# Designing a nanobody against a SnoaL-like domain

The target is a SnoaL-like domain-containing protein from Actinomycetes.

Target sequence: MLTPEIIAAREQVLAAHLDGESAKDVDAVLATFGGEPAYDLVSAGKTVRGSDDVRKFLQTFFDSMGPNTHIGEAFYHGDDATAVEVLTVFPDGFDGQQTGQVVEVRSMGVFLFDGAEMHTEKLYADVTPLVPFMPWLLDD

Starting nanobody, numbered sequentially along the chain: QVQLQESGGGLVQAGGSLRLSCAASGSIEGFLLLTWYRQAPGKQREWVATMDMSDIPQYASSVEGRFTLSRDNAKNTVYLQMNSLKPEDTAVYYCNLYGTNDSYWGQGTQVTVSS

Predicted complex (target, then binder):
């Protein structure tokens, strides 16, 4: 049952999650999951499950990208999930190409909860730029 | 509208220090990113340092450990403390405030580091 208290708790978890991603802090991001974490990379049809594999995924994800910050622009709360429109701003290009070019990337995260405990992020994003760093995204 | 004015540039010998200021005509507290860029003649503009709304700073590898980004919200001013300056730091330095609906640039301040 979705209550104002549960919504507030979920919003705190999501704020910490996005801040951890902006800081490229793998431990901080992992701490926002209750129990075994999972990333569902929806556009690639791939799922990363468990603390060890999610840690490796997050480290590669952060290393593949230039300096950036993630901003939750809109939140859509449901019983079992919150969808977030995310703006990511790169002050030096997407992959740190050192061009001095500001780049904006928009994506959607669908965050699955059991009560106030987040367990899965479904990432709706263009993962093509990640493929050089994560060639397994192309595996059948 | 917010106007930005950089200052604090000048001529300094290698190993010296400068502090750049970026004074805003209004509050800097609403901006998503506070960034310094630099551009040497004939080169592309180069990212130097960025601070987000949580005051988490990030630095280009060429300046990390030597430059420090900070702000004073009461004075609507962003600072770049530049220590251990090298000739390759010679450039015009630009301040940028990036917001949800707007982005503001200063006119730049020249930094020249002699051997």
């Amino acid at each position: 049952m979705l209550t104002p208290e549960i919504i507030a708790a979920r919003e705190q978890v999501l704020a910490a999650h996005l801040d951890g991603e902006s800081a490229k802090d793998v431990d901080a991001v992992l701490a926002t999951f209750g129990g075994e974490p999972a990333y569902d990379l929806v556009s690639a049809g791939k799922t990363v499950r468990g603390s060890d594999d999610v840690r490796k995924f997050l480290q590669t994800f952060f290393d593949s990208m230039g300096p950036n910050t993630h901003i939750g622009e809109a939140f859509y709360h449901g019983d079992d999930a919150t969808a977030v429109e995310v703006l990511t701003v790169f002050p030096d290009g997407f992959d740190g190409q050192q061009t001095g070019q500001v780049v904006e990337v928009r994506s959607m995260g669908v965050f699955l909860f059991d009560g106030a405990e987040m367990h899965t992020e479904k990432l709706y994003a263009d993962v093509t730029p990640l493929v050089p760093f994560m060639p397994w995204l192309l595996d059948d | 509208q917010v106007q930005l004015q950089e200052s604090g540039g000048g001529l300094v010998q290698a190993g010296g220090s400068l502090r750049l200021s970026c004074a805003a005509s209004g509050s800097i507290e609403g901006f998503l990113l506070l960034t310094w860029y630099r551009q040497a003649p004939g080169k592309q503009r180069e990212w130097v340092a960025t601070m987000d709304m949580s005051d988490i700073p990030q630095y280009a590898s060429s300046v990390e450990g030597r430059f420090t980004l900070s702000r004073d919200n009461a004075k609507n001013t962003v600072y770049l403390q530049m220590n251990s300056l090298k000739p390759e730091d010679t450039a015009v330095y630009y301040c940028n405030l990036y917001g949800t609906n707007d982005s503001y640039w200063g006119q730049g301040t020249q930094v020249t580091v002699s051997s």

All structures and binding effects described here are computed, not measured.

## 1. What does I56R do in CDR2?

The nanobody's I56 only grazes A23 on a target helix. Replacing it with arginine is predicted to improve binding. R56 forms a salt bridge with the target's D19 and lies against S22 and A23, so the gain probably comes from a long, positive side chain reaching an acid that isoleucine cannot pair with. This variant becomes the parent, the design on which further mutations are made.

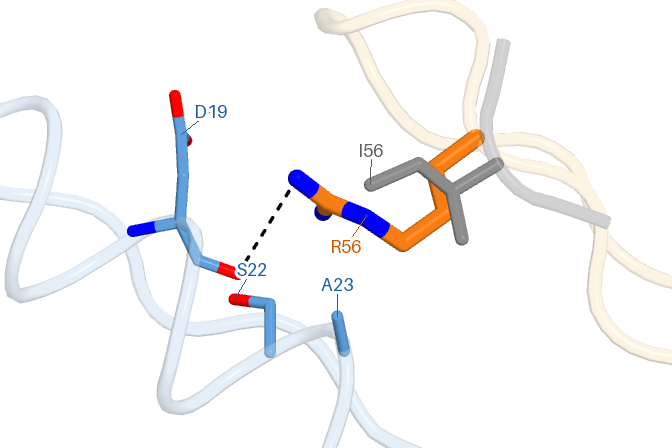
I56R beside target D19, S22 and A23, with the old side chain in gray, the new one in orange and target residues in blue. Each close-up shows one of several predicted models, with close polar atoms joined by dashes; the discussion ignores those that don't recur across predictions.

## 2. How does Q58L fare?

Q58, also in CDR2, rests against the target's P67 and hydrogen bonds to the backbone of N68. The leucine variant is a much poorer predicted binder, and the parent stays. No reliable pose emerges, leaving no new contacts to inspect. A branched, nonpolar side chain may be a poor match for a spot beside exposed backbone polar groups.

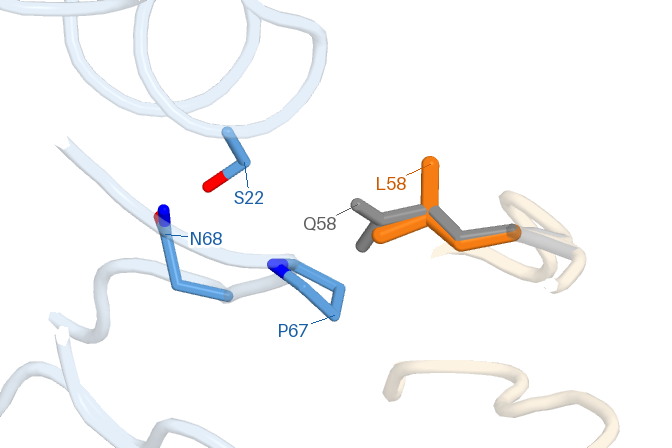
Q58L overlaid on the parent's pose, near target S22, P67 and N68.

## 3. What happens with R56N+Y98N?

The parent's R56 pairs with target D19, while Y98 in CDR3 lies against target V89, V102 and E104 and hydrogen bonds to E104. Putting asparagine at both positions is predicted to be strongly deleterious, and the complex cannot be modelled with confidence. Giving up a positive charge and a broad nonpolar surface could each matter, but this variant cannot separate them. Neither mutation is kept.

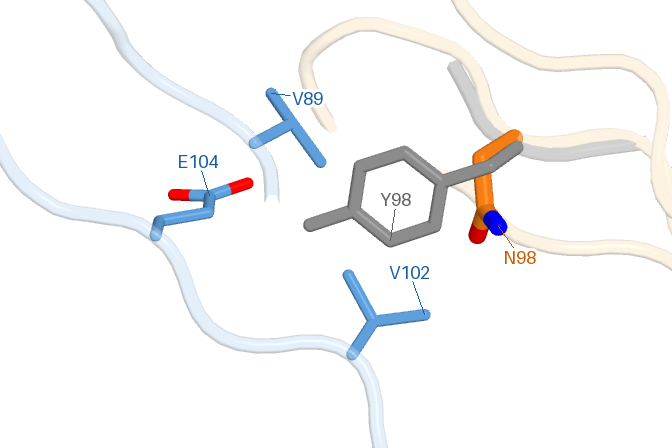
Y98N overlaid on the parent's pose, near target V89, V102 and E104.

## 4. And with R56I+Y98E?

Here the nanobody's R56, the partner of target D19, reverts to isoleucine, and Y98, which covers target V89 and V102 beside E104, becomes glutamate. The variant comes out far behind in the prediction and is set aside. It has no dependable pose. The starting design already had I56, which casts suspicion on E98, an acid placed near the target's own acidic E104. Removing the arginine probably adds to the cost.

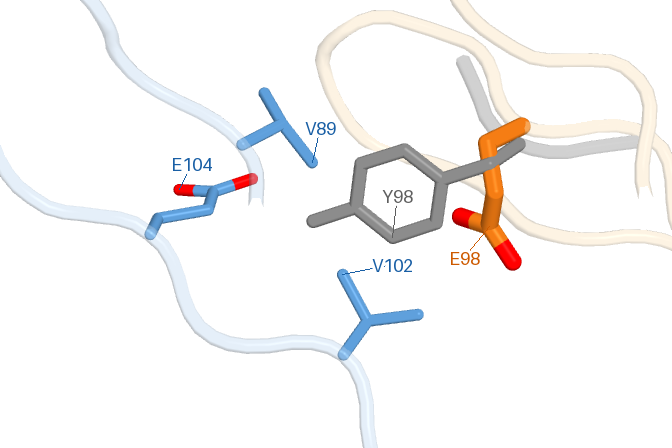
Y98E overlaid on the parent's pose, near target V89, V102 and E104.

## 5. What is the effect of T50Q?

T50 in CDR2 sits against P91 in a target loop. With glutamine there, the modelled interaction gets much weaker, so threonine stays. Q50 still touches P91 and adds a hydrogen bond to the backbone of target N68, while the nanobody's Q58 gains one to the backbone of S22. However, Q58 leaves target P67, and framework R45 loses its bond to the backbone of target G100. The longer side chain seems to shift the fit, and the new hydrogen bonds do not compensate.

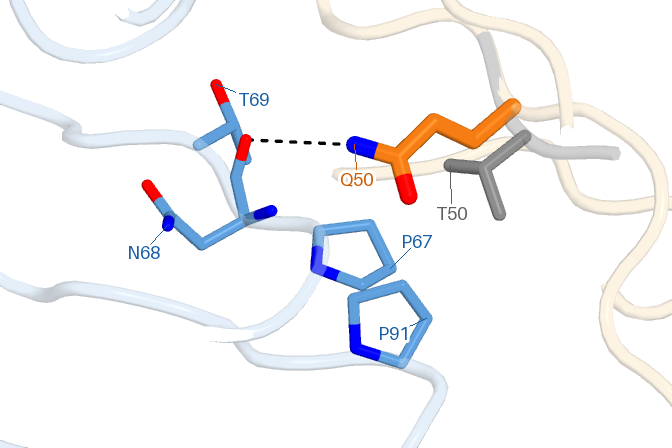
T50Q with target P67, N68, T69 and P91.

## 6. What does L33N do in CDR1?

The nanobody's L33 nestles among the target's T69, V89 and P91. Asparagine in its place is predicted to impair binding severely and is not adopted. The model finds no convincing arrangement of the two chains. Asparagine is close to leucine in size but polar, and this largely nonpolar patch probably offers little to replace the water its amide would shed.

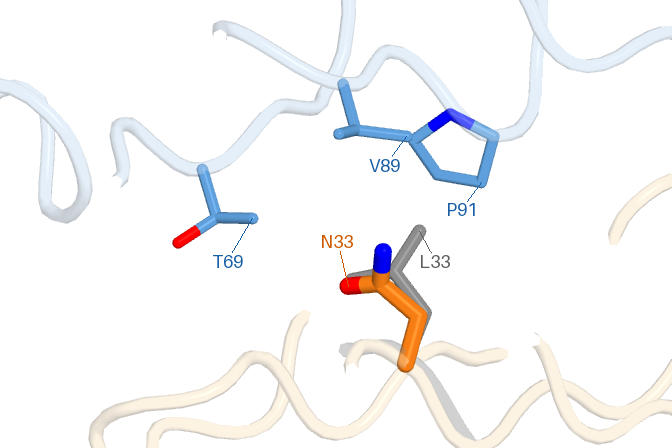
L33N overlaid on the parent's pose, near target T69, V89 and P91.

## 7. How does Y98R compare with the parent?

The parent's Y98 both hydrogen bonds to target E104 and covers V89 and V102. The arginine variant falls far behind in the prediction, and tyrosine remains. R98 does form a salt bridge with E104, but it touches neither valine, and the nanobody's D52 loses contact with target T69. The charge pair apparently cannot make up for leaving the nonpolar surface uncovered.

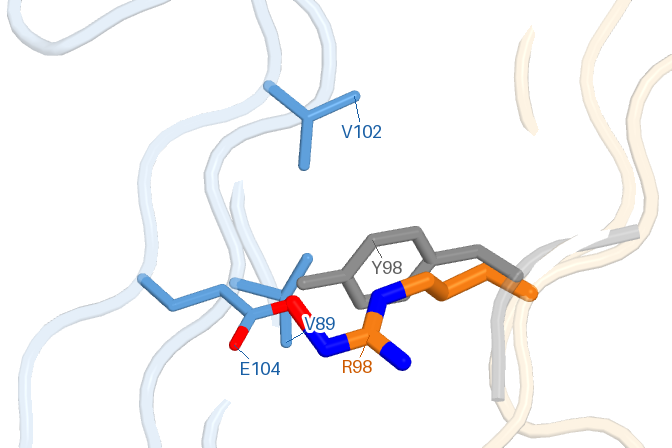
Y98R with target V89, V102 and E104.

## 8. What comes of L33F+D52N?

In the parent, L33 contacts target T69, V89 and P91, and D52 in CDR2 rests against T69 and hydrogen bonds to it. Together the mutations are predicted to be highly deleterious, and both are dropped. No trustworthy pose is found. Phenylalanine may be too bulky for the leucine's place, or asparagine may alter the bonding to T69; the blame cannot be assigned to either alone.

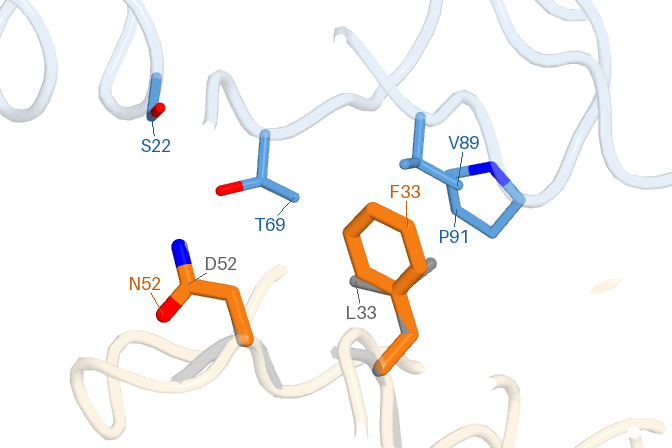
L33F+D52N overlaid on the parent's pose, near target S22, T69, V89 and P91.

## 9. What does Y98N do by itself?

This variant replaces the nanobody's tyrosine over target V89, V102 and E104 while leaving R56 in place. It is a poorer predicted binder than the parent and is not kept, though the drop is smaller than with R56N+Y98N. N98 still hydrogen bonds to E104 but reaches neither valine. Elsewhere, the nanobody's D52 loses its hydrogen bond to target T69, and R56 leaves target S22. As with arginine, a polar link to E104 seems insufficient without nonpolar contact.

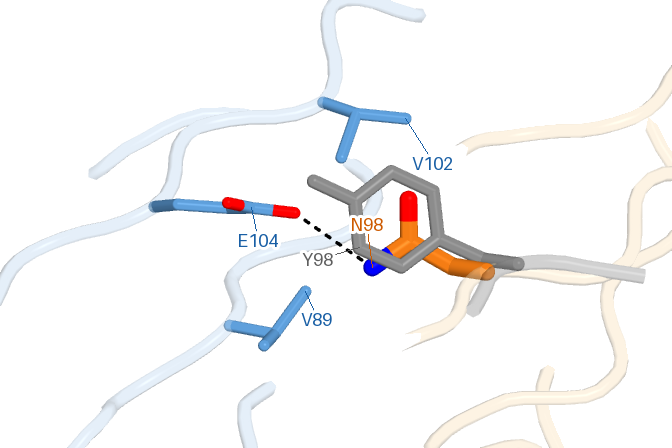
Y98N with target V89, V102 and E104.

## 10. How does L32I+S103Q fare?

L32 in CDR1 leans on I71 in a target strand, while S103 in CDR3 has no consistent contact with the target. The pair is predicted to be beneficial, and this variant becomes the parent. I32 keeps I71 and also reaches target V89, while Q103 just brushes target V102. Isoleucine's different branching may suit the nonpolar strand surface, but neither mutation is tested alone, so the credit belongs to the pair.

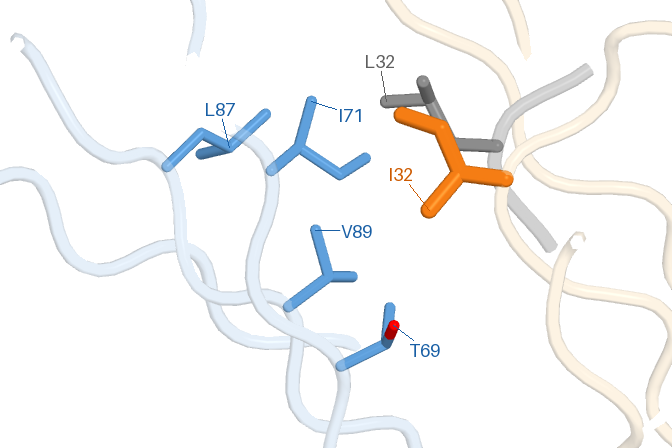
L32I with target T69, I71, L87 and V89.

## 11. What is the effect of S54R?

S54 in CDR2 hydrogen bonds to the target's D19. Arginine here is predicted to be neutral, so the parent is unchanged. R54 replaces the hydrogen bond with a salt bridge to the same residue. Since the nanobody's R56 already pairs with D19 in the parent, another positive charge may have little to add.

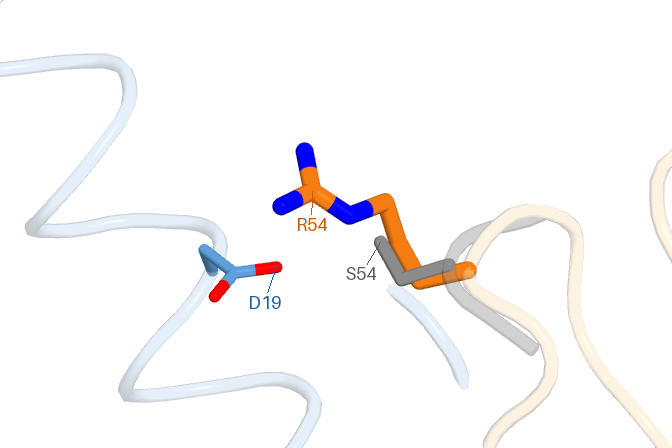
S54R with target D19.

## 12. What happens with Y98V?

Valine replaces the nanobody's Y98, the residue that spans target V89 and V102 and bonds to E104. The variant comes out about level in the prediction, and the parent keeps its tyrosine. V98 touches only V102, but the nanobody's Q103 now settles against that residue too, and framework Q44 gains a hydrogen bond to the backbone of target T99. These gains may offset the losses. Tyrosine and valine both contact V102, whereas arginine and asparagine do not, which suggests that nonpolar contact matters more here than bonding to E104.

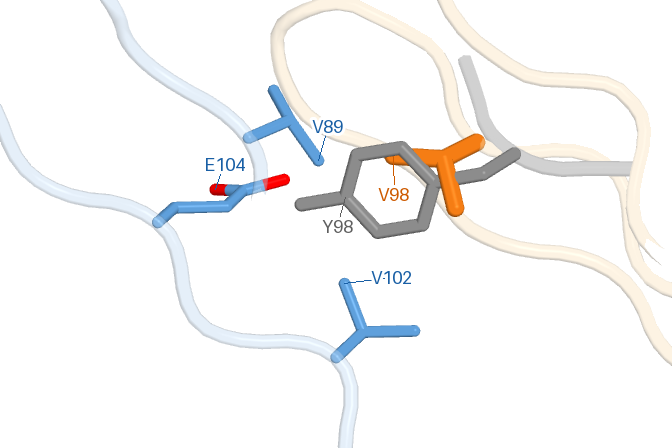
Y98V with target V89, V102 and E104.

## 13. What does S54Q change?

The nanobody's S54, hydrogen bonded to target D19, now becomes glutamine. The modelled interaction is about as strong as before, and serine is retained. Q54 makes only faint contact with D19. With serine, arginine and glutamine all faring alike, the bond from this position probably contributes little.

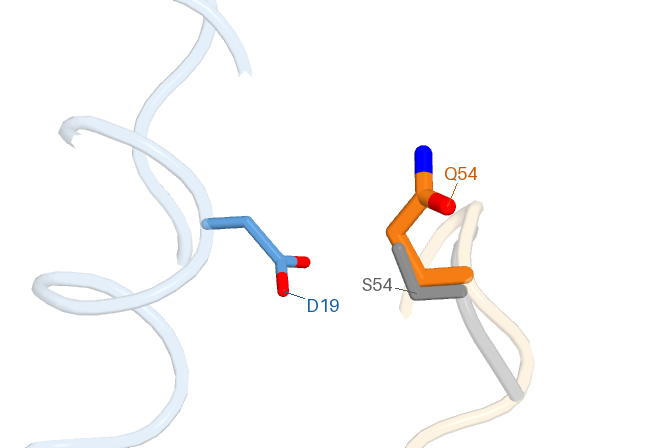
S54Q with target D19.

## 14. What comes of L33T+Y98M?

The parent's L33 and Y98 both touch target V89, with L33 also meeting T69 and P91, and Y98 meeting V102 and E104. Changing both is predicted to impair binding greatly, so neither mutation is carried forward. The pose is too uncertain to read contacts from. Threonine is smaller and more polar than leucine, which recalls L33N, but methionine is never tested alone and may share the responsibility.

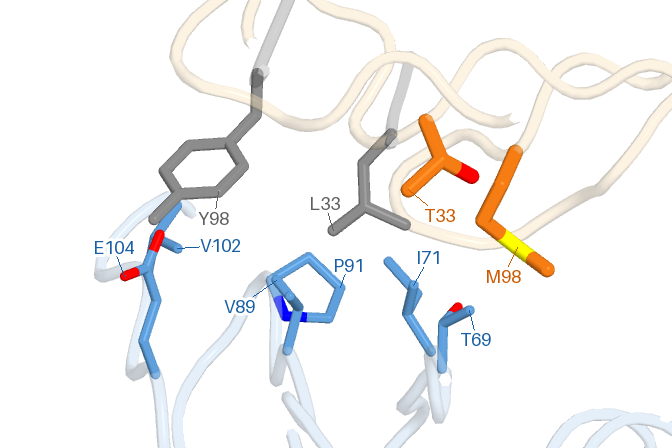
L33T+Y98M overlaid on the parent's pose, near target T69, I71, V89, P91, V102 and E104.

## 15. How does Q58N compare with the parent?

The nanobody's Q58 touches target P67 and hydrogen bonds to the backbone of N68. The asparagine variant comes out ahead in the prediction and becomes the parent. N58 keeps P67 but lacks the hydrogen bond, and the nanobody's I32 no longer reaches target V89, so the contacts do not explain the gain. Nor can loss of that bond alone account for Q58L. The position may simply favor a compact polar side chain.

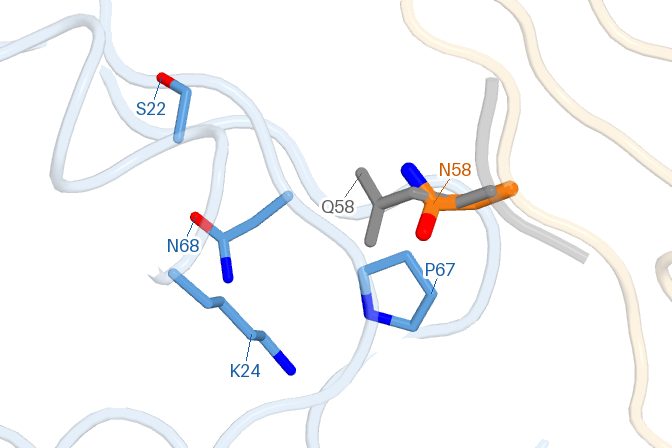
Q58N with target S22, K24, P67 and N68.

## What does this target want from a binder?

The best design carries L32I+I56R+Q58N+S103Q. It is a far better predicted binder than the starting nanobody, and its interface is modelled with confidence.

Final sequence: QVQLQESGGGLVQAGGSLRLSCAASGSIEGFILLTWYRQAPGKQREWVATMDMSDRPNYASSVEGRFTLSRDNAKNTVYLQMNSLKPEDTAVYYCNLYGTNDQYWGQGTQVTVSS

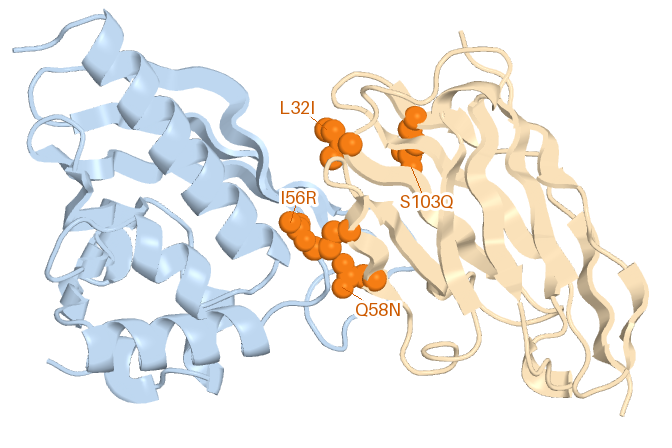
The final complex, with the target in pale blue, the nanobody in pale orange and the side chains that differ from the start as orange spheres.

The predictions favor nonpolar cover for the target's I71, V89, P91 and V102, supplied by the nanobody's I32, L33 and Y98. Leucine is the preferred residue at 33, and tyrosine or valine serves at 98. A small side chain, T50, suits the space beside target P91. The framework also takes part, although it is never mutated: Y37 and R45 hydrogen bond to the backbones of target P91 and G100, and W47 lies against P67, P91 and D92.

On the CDR2 side, the predictions favor arginine at 56 to pair with target D19, and asparagine at 58 beside target P67. The nanobody's position 54 tolerates each polar residue tried, while Q103 is supported only in combination with I32.

They disfavor asparagine at the nanobody's position 33, glutamine at 50, leucine at 58, and side chains at 98 that give up nonpolar contact for a purely polar link. An added salt bridge or hydrogen bond is not enough by itself to improve predicted binding, especially when it costs contacts elsewhere.